# Minibinder variants against a Thalassospira ABC transporter

The target is an ABC transporter from Thalassospira, possibly a single domain of it.

Target sequence: MTQTLAIRDLGVRRAGTDILSGVSCALTTGQVVGVIGPNGAGKSTLLSAVAGHTGFSGTVSWGGSGSGVQPKAGDIGYMPQSCKVSASLTVLETVLLGTHERLGWRVSQGDIARATGILAELSLSHLASRCMTTLSGGQQQLVLLAQRLVRQPRLLVLDEATSALDMSHQISVLMLLKRYVVRHNALALMAIHDLNIAMQYADQLVLIHDGRLVQQDAPESVLSVENIRRCYGLDVDLVARAGGRPVIAPLAQAMA

Starting binder sequence: RAFSADEMMGQFEFIGLTDFFDREERAELEAWLEDLFENRPEAQAMDPVEVMRMFLEWKRENQ

The predicted pose of the binder on its target:
């Protein structure tokens, strides 16, 4: 059943400064939506507001048949901007935290089976008993993504879930998410910094610039030469590919 | 490794320890953490799971 995330006139002020102003869009389940824009454009603030971690003006609603309500924290798989994990937890323990609301709970065999299944899907089974602090940053990101998936949320809000991964792992995560959103009729809203990853693997893009929504549409439409120049200050060619979306080729910037 | 209150909050959020907290409880945790670090600076280097366990115990005792 399709659900819609509807954002209307969303604004965020911080320390007297408008970070986001008048952001409005509607996003439906079954897709991976990339949030793009230059650093400082307001991407993390938008994701944090949708997840309910930052106060905002305007409305955020989630639901079907036009009767949406504000999403509850427990209904969202939210992954904030990454930092290095310092907790003394094993990989399996970390994923299992996603199945419980507070420390001091009991773990069922069903919870363990789901956690180990997700670890296997991410090729992390061999790390299950390792301490999180011994993992690379990229491995930590994958484990924390697994934790958010273990409850099978229908709304995923992912800020820098792949930032520490090489390109092949970023693509693997995007492909897993595309299967996940179809399988669970879910919406994944994630920050993507690499424009070619966004072009090739997102179903839609939301381009934020100077705290405002520039465009929401298919990647080929949003990542035009004009939008990239205007929002990123970068001149590019769009290079055709057989059987695919174009590749963004930055032009040499011989100036100064 | 010593964390500021903001950095420890980041640890909690990143590893999912606050996923079910509402905004009021997150604010309470942050205030408690600032007070803890002021009165016991060595807590800044504690394992985030242990710090969270301290908060949950404090919460039970003060409800």
């Amino acid at each position: 059943m399709t659900q819609t995330l509807a954002i209307r006139d969303l604004g965020v002020r911080r320390a007297g400064t408008d970070i986001l102003s008048g952001v409005s869009c509607a996003l439906t389940t079954g897709q991976v939506v990339g949030v793009i824009g230059p650093n400082g454009a307001g991407k993390s603030t938008l994701l944090s507001a949708v997840a309910g971690h930052t106060g905002f003006s305007g409305t955020v609603s989630w639901g079907g048949s036009g009767s949406g309500v504000q999403p509850k924290a427990g209904d969202i798989g939210y992954m904030p901007q990454s930092c290095k994990v310092s907790a003394s937890l094993t990989v399996l323990e970390t994923v299992l935290l996603g199945t419980h609301e507070r420390l001091g709970w009991r773990v069922s065999q069903g919870d363990i089976a789901r956690a180990t299944g997700i670890l296997a899907e991410l090729s992390l089974s061999h790390l299950a008993s390792r301490c999180m602090t011994t993992l690379s940053g990229g491995q930590q990101q994958l484990v924390l993504l697994a934790q958010r998936l273990v409850r099978q949320p229908r709304l995923l809000v992912l800020d820098e879930a792949t930032s520490a991964l090489d390109m092949s792992h970023q693509i693997s995560v995007l492909m897993l998410l595309k299967r996940y959103v179809v399988r669970h009729n879910a919406l994944a809203l994630m920050a993507i910094h690499d424009l070619n990853i966004a072009m090739q693997y997102a179903d839609q893009l939301v381009l934020i610039h100077d705290g405002r929504l520039v465009q929401q549409d298919a990647p080929e439409s949003v990542l035009s030469v004009e939008n990239i120049r205007r929002c990123y200050g970068l001149d590019v060619d769009l290079v055709a590919r057989a059987g695919g979306r174009p590749v963004i080729a930055p032009l040499a910037q011989a100036m100064a | 490794r010593a964390f500021s209150a903001d950095e420890m909050m980041g640890q909690f959020e990143f590893i999912g320890l606050t996923d079910f907290f509402d905004r009021e409880e997150r604010a309470e945790l942050e205030a408690w953490l600032e007070d803890l670090f002021e009165n016991r600076p060595e807590a800044q280097a504690m394992d985030p799971v242990e710090v969270m366990r301290m908060f949950l115990e404090w919460k039970r005792e003060n409800q």

All structures and changes in binding described here come from computation, not from measurement.

## The binder's central loop and helix 4

The first variant, p.Leu17Ala, shortens a binder loop residue that rests against target Leu97 and Leu103. It is predicted to impair binding. Ala17 makes no stable target contact. Binder Ile15 picks up target Ala87, Leu89 and Leu97, but binder Phe14 loses target Val85 and Leu144, and the salt bridge from binder Asp19 to target Arg148 disappears. Leucine probably both covers a hydrophobic patch and holds its neighbours in place.

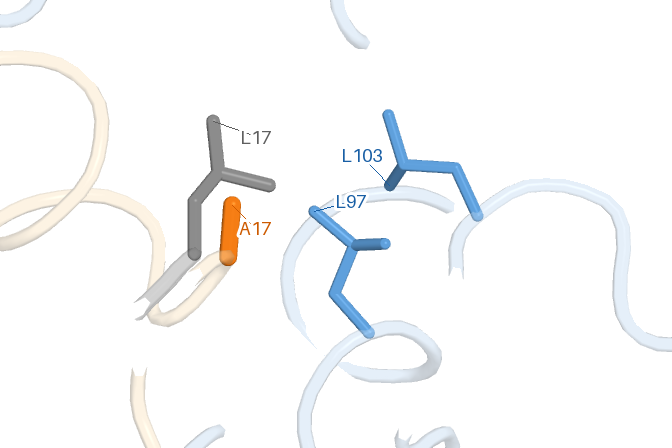
The p.Leu17Ala site with target Leu97 and Leu103; in close-ups the old side chain is gray, the new one orange and target residues blue. Dashes in these pictures mark polar contacts in a single prediction; the description keeps to bonds found in a majority of the models.

In the same loop, p.Phe21Ile replaces a ring that lies against target Arg102. The result is a predicted loss. Ile21 only grazes target Ala73, and binder Asp19 again loses its salt bridge. A flat aromatic face likely suits the arginine better than a branched aliphatic group does.

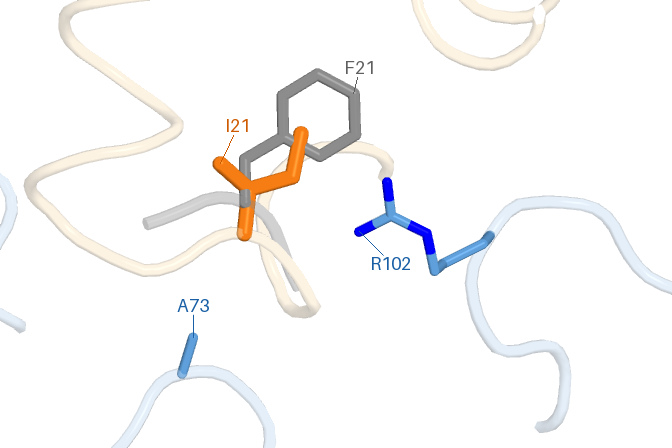
Close-up of p.Phe21Ile with target Ala73 and Arg102.

Binder Arg53, in helix 4, has only marginal contact with target Leu103 before the mutation p.Arg53Met. This variant underperforms in silico. Met53 has no persistent target contact, but losing so faint an interaction hardly explains the result.

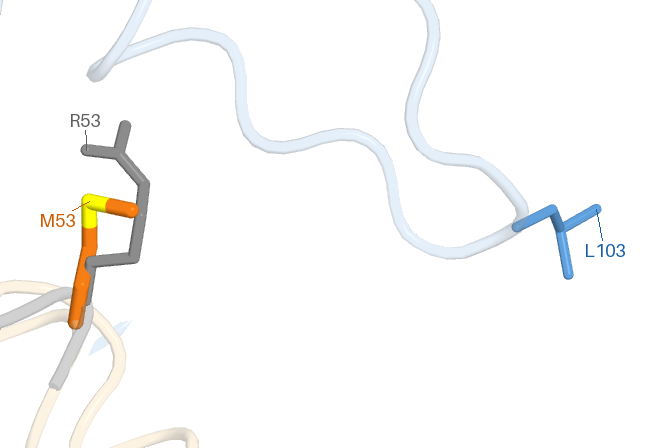
Close-up of p.Arg53Met with target Leu103.

The mutation p.Asp47Met alters the loop just before helix 4, where the aspartate touches target Ala87 and hydrogen-bonds to both the backbone and side chain of target Ser88. Predicted affinity falls sharply. The variant cannot be placed on the target with confidence, which suggests that these hydrogen bonds, unavailable to a methionine side chain, help anchor the binder.

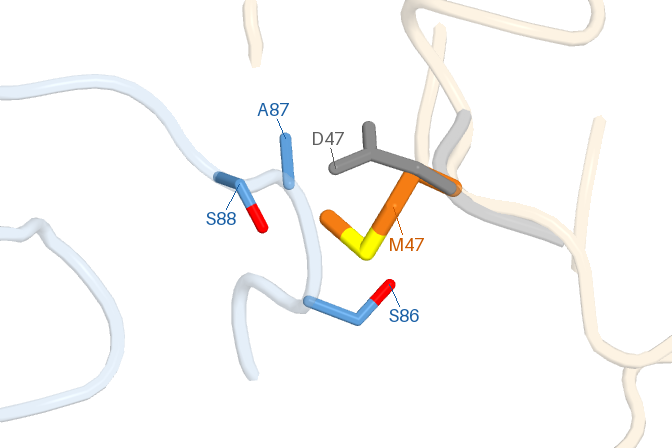
The p.Asp47Met variant laid onto the earlier design's pose, with target Ser86, Ala87 and Ser88.

## Binder helices 1 and 2 and the loop between them

In helix 1, p.Phe14Pro removes a ring that contacts target Pro80, Ser82, Cys83, Val85 and Leu144, while the residue's backbone hydrogen-bonds to target Arg148. The mutation is predicted to be deleterious. Pro14 keeps the backbone bond but packs only against Cys83. Binder Phe3 also loses target Ser86, and binder Gln11 loses its bond to the backbone of target Lys84. Proline probably leaves the pocket underfilled and may distort the helix.

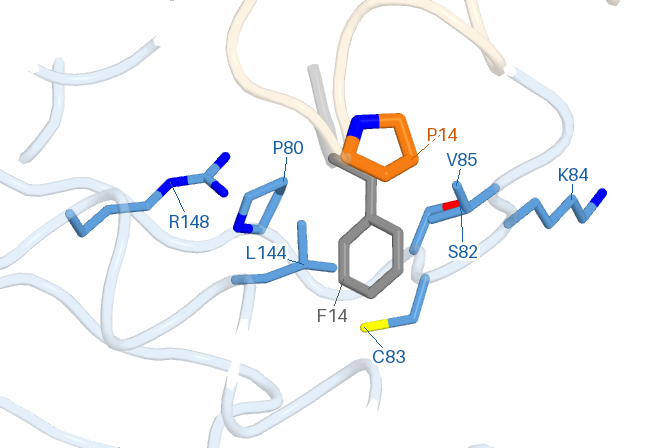
Close-up of p.Phe14Pro with target Pro80, Ser82, Cys83, Lys84, Val85, Leu144 and Arg148.

The helix 2 mutation p.Arg26Ser shortens a side chain that leans on target His53 and hydrogen-bonds to it. Predicted affinity falls, and the starting design remains the current lead. Ser26 has no lasting target contact. Serine is both short and poor at supporting a helix, and either property could contribute.

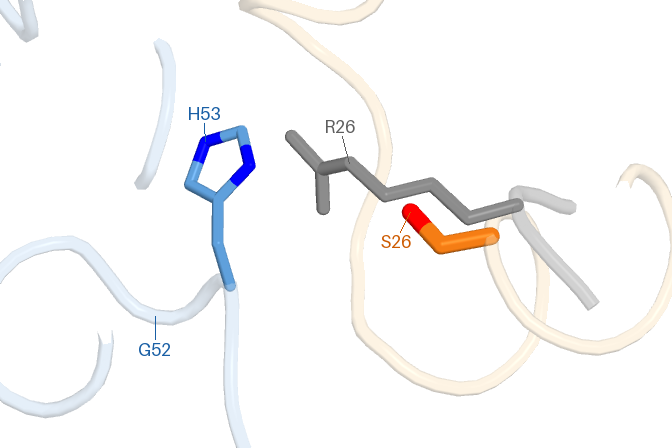
Close-up of p.Arg26Ser with target Gly52 and His53.

With p.Gly10Gln, a side chain is added in helix 1, where the glycine just brushes target Cys83. This variant outperforms in silico and becomes the current lead. Gln10 still only brushes Cys83, so contacts do not account for the gain. Glutamine favors helical structure more than glycine does and may steady the helix that carries binder Gln11 and Phe14.

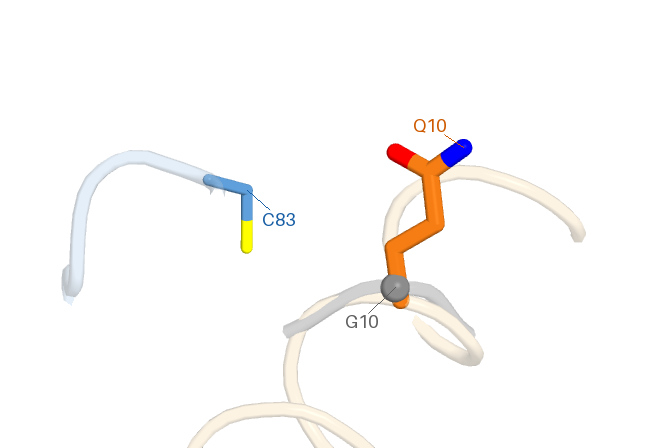
Close-up of p.Gly10Gln with target Cys83.

On this background, p.Gly16Trp changes a loop glycine that lightly touches target Gln147 and Arg148. A large predicted loss follows. Trp16 reaches target Gly77, Gly98, Arg148 and Arg151, but binder Phe14 loses target Val85, Asp19 loses its salt bridge, and Phe21 loses target Arg102. The bulky ring likely displaces established contacts, and the turn out of helix 1 may need glycine's backbone freedom.

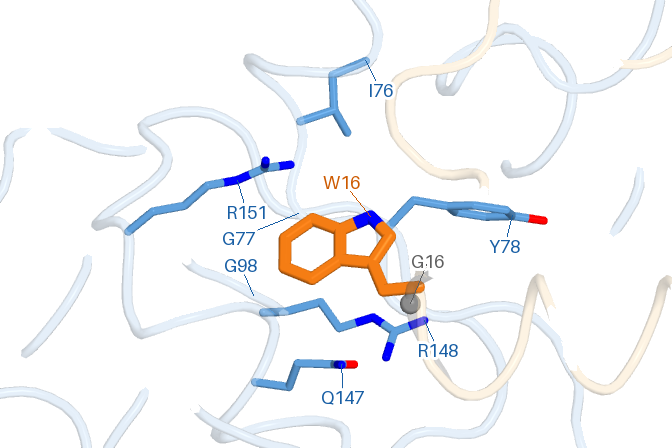
Close-up of p.Gly16Trp with target Ile76, Gly77, Tyr78, Gly98, Gln147, Arg148 and Arg151.

The mutation p.Glu13Gln removes the charge from a helix 1 residue whose backbone hydrogen-bonds to target Arg148. It is predicted to be neutral and is not retained. Gln13 preserves that bond, adds another to target His53 and packs against target Pro80. The added contacts bring no evident benefit, perhaps because the important interaction here belongs to the backbone.

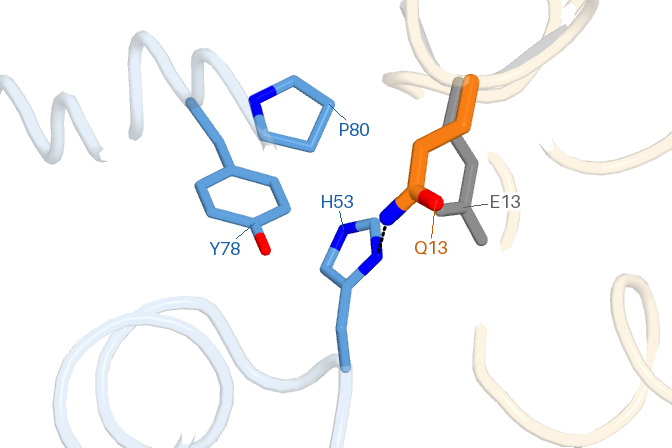
Close-up of p.Glu13Gln with target His53, Tyr78 and Pro80.

## Around target His53 and the Pro80–Ser88 loop

The variant p.Asp47Lys reverses the charge of the binder residue that touches target Ala87 and hydrogen-bonds to Ser88. It is predicted to impair binding severely. As with methionine, no reliable binding pose emerges. Both long replacements lack the compact carboxylate, which probably serves to accept hydrogen bonds from Ser88 and may also cap the start of helix 4.

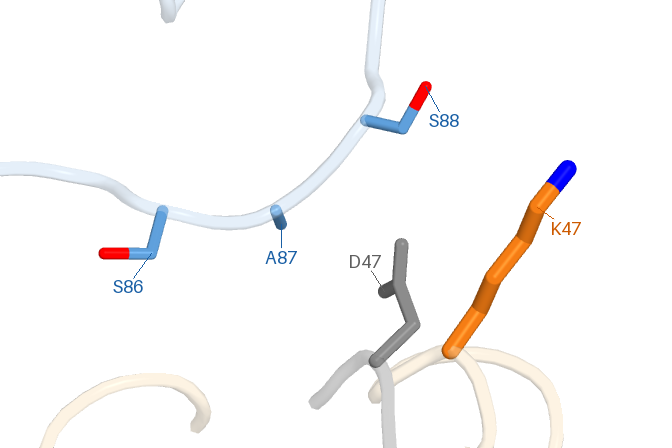
Close-up of p.Asp47Lys with target Ser86, Ala87 and Ser88.

In helix 2, p.Arg26Met replaces the arginine that packs and hydrogen-bonds with target His53. Predicted affinity is essentially unchanged, so the current lead stands. Met26 makes no stable target contact. Binder Pro48 gains target Ser86, while binder Phe21 and Leu56 lose target Arg102. Since serine and methionine both give up His53, that contact alone cannot explain the loss with serine. A long, helix-favoring side chain may be what matters.

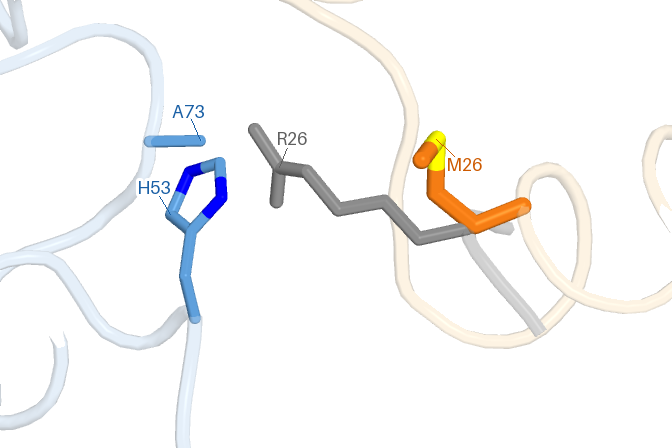
Close-up of p.Arg26Met with target His53 and Ala73.

At the start of helix 4, p.Pro48Tyr enlarges a residue that sits against target Ala87. The variant underperforms in silico by a wide margin. Tyr48 packs against target Ser86 and Ala87 and hydrogen-bonds to the Ala87 backbone, but binder Asp47 loses its Ala87 contact and its bond to the Ser88 backbone. The new interactions seem to come at the expense of a more valuable anchor.

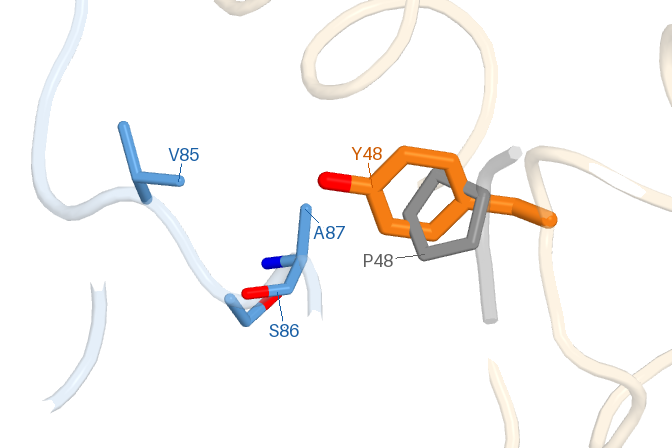
Close-up of p.Pro48Tyr with target Val85, Ser86 and Ala87.

The mutation p.Ile15Leu moves the branch point of a helix 1 side chain that contacts target Val85, at a residue whose backbone bonds to target Gln147. The predicted effect is neutral, and isoleucine stays. Leu15 keeps both interactions and adds target Ala87, while binder Phe20 loses target His100. The site appears to accept either aliphatic shape.

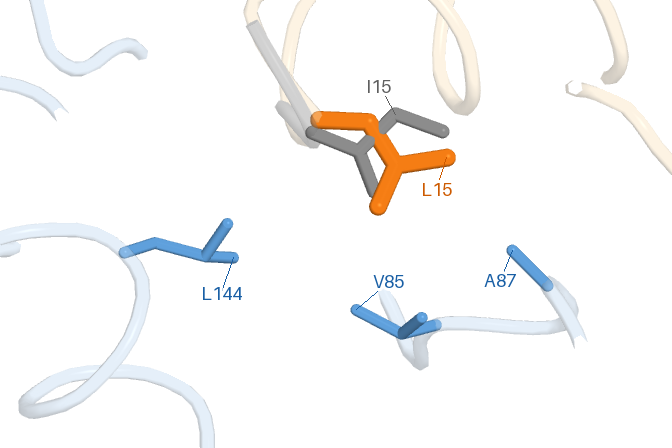
Close-up of p.Ile15Leu with target Val85, Ala87 and Leu144.

With p.Pro48Ser, a small polar residue replaces the binder proline resting on target Ala87. This is predicted to be deleterious. Ser48 gives up that packing and forms a backbone hydrogen bond to target Ser86. Binder Val49 gains target Ala87, and binder Gln11 packs against target Cys83 and Lys84 but loses its bond to the Lys84 backbone. Binder Leu56 loses target Arg102. Losses with both a small and a large replacement suggest that proline's rigidity helps set the local geometry.

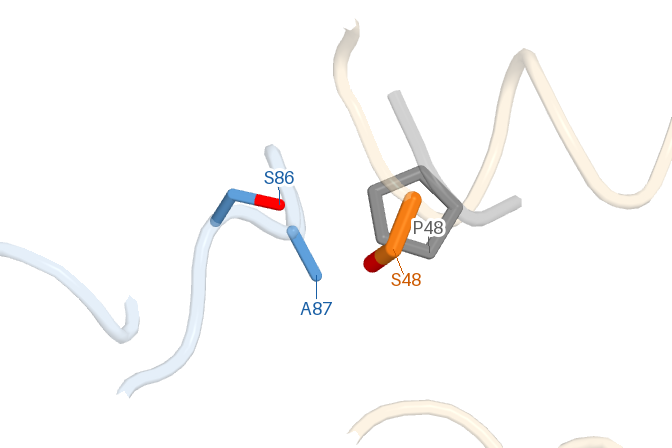
Close-up of p.Pro48Ser with target Ser86 and Ala87.

The mutation p.Phe14Tyr adds a hydroxyl to the helix 1 ring, which in the current lead contacts target Ser82, Cys83, Val85 and Leu144 and has a backbone bond to Arg148. The outcome is a predicted gain, and the mutation is carried forward. Tyr14 keeps all of these interactions and also packs against target Met79, Pro80 and Gln81. No new hydrogen bond appears, so fuller occupation of the pocket is the likelier reason, consistent with the loss on shrinking this residue to proline.

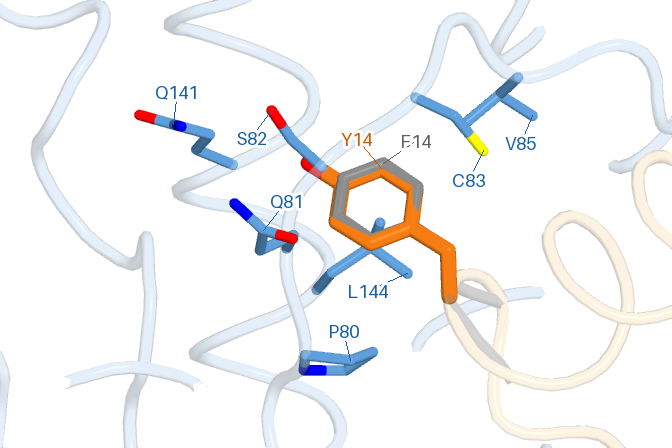
Close-up of p.Phe14Tyr with target Pro80, Gln81, Ser82, Cys83, Val85, Gln141 and Leu144.

## The interface as a whole

The best design combines p.Gly10Gln and p.Phe14Tyr. It far outperforms the starting design in silico, and its interface is modelled with confidence.

Final binder sequence: RAFSADEMMQQFEYIGLTDFFDREERAELEAWLEDLFENRPEAQAMDPVEVMRMFLEWKRENQ

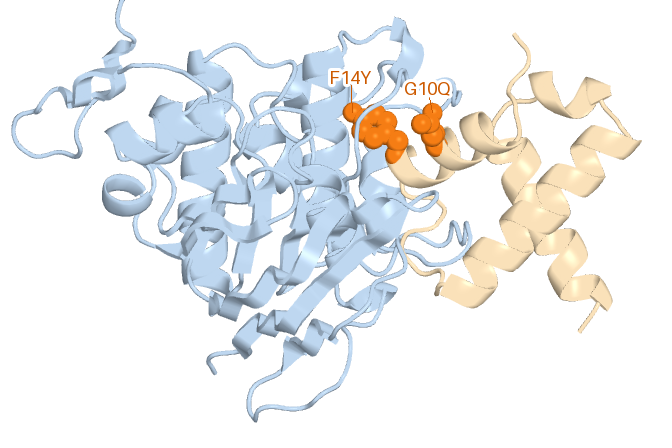
The final complex, with the target pale blue, the binder pale orange and side chains that differ from the start as orange spheres.

The predictions favor an aromatic residue at binder position 14, tyrosine over phenylalanine, in the pocket formed by target Met79–Cys83, Val85 and Leu144. They also favor leucine at binder position 17 against target Leu97 and Leu103, and phenylalanine at position 21 against target Arg102. At target Ser88, they favor the short hydrogen-bond acceptor of binder Asp47, followed by the rigid Pro48.

Among the binder's supporting positions, glutamine is preferred to glycine at 10, and arginine to methionine at 53. Position 13 accepts glutamate or glutamine, 15 accepts isoleucine or leucine, and 26 accepts arginine or methionine but fares worse with serine.

The predictions argue most strongly against long side chains at binder position 47 and bulky rings at 16 or 48. Those rings add contacts of their own but disrupt existing ones, including the bond from binder Asp47 to the target Ser88 backbone and the salt bridge from binder Asp19 to target Arg148.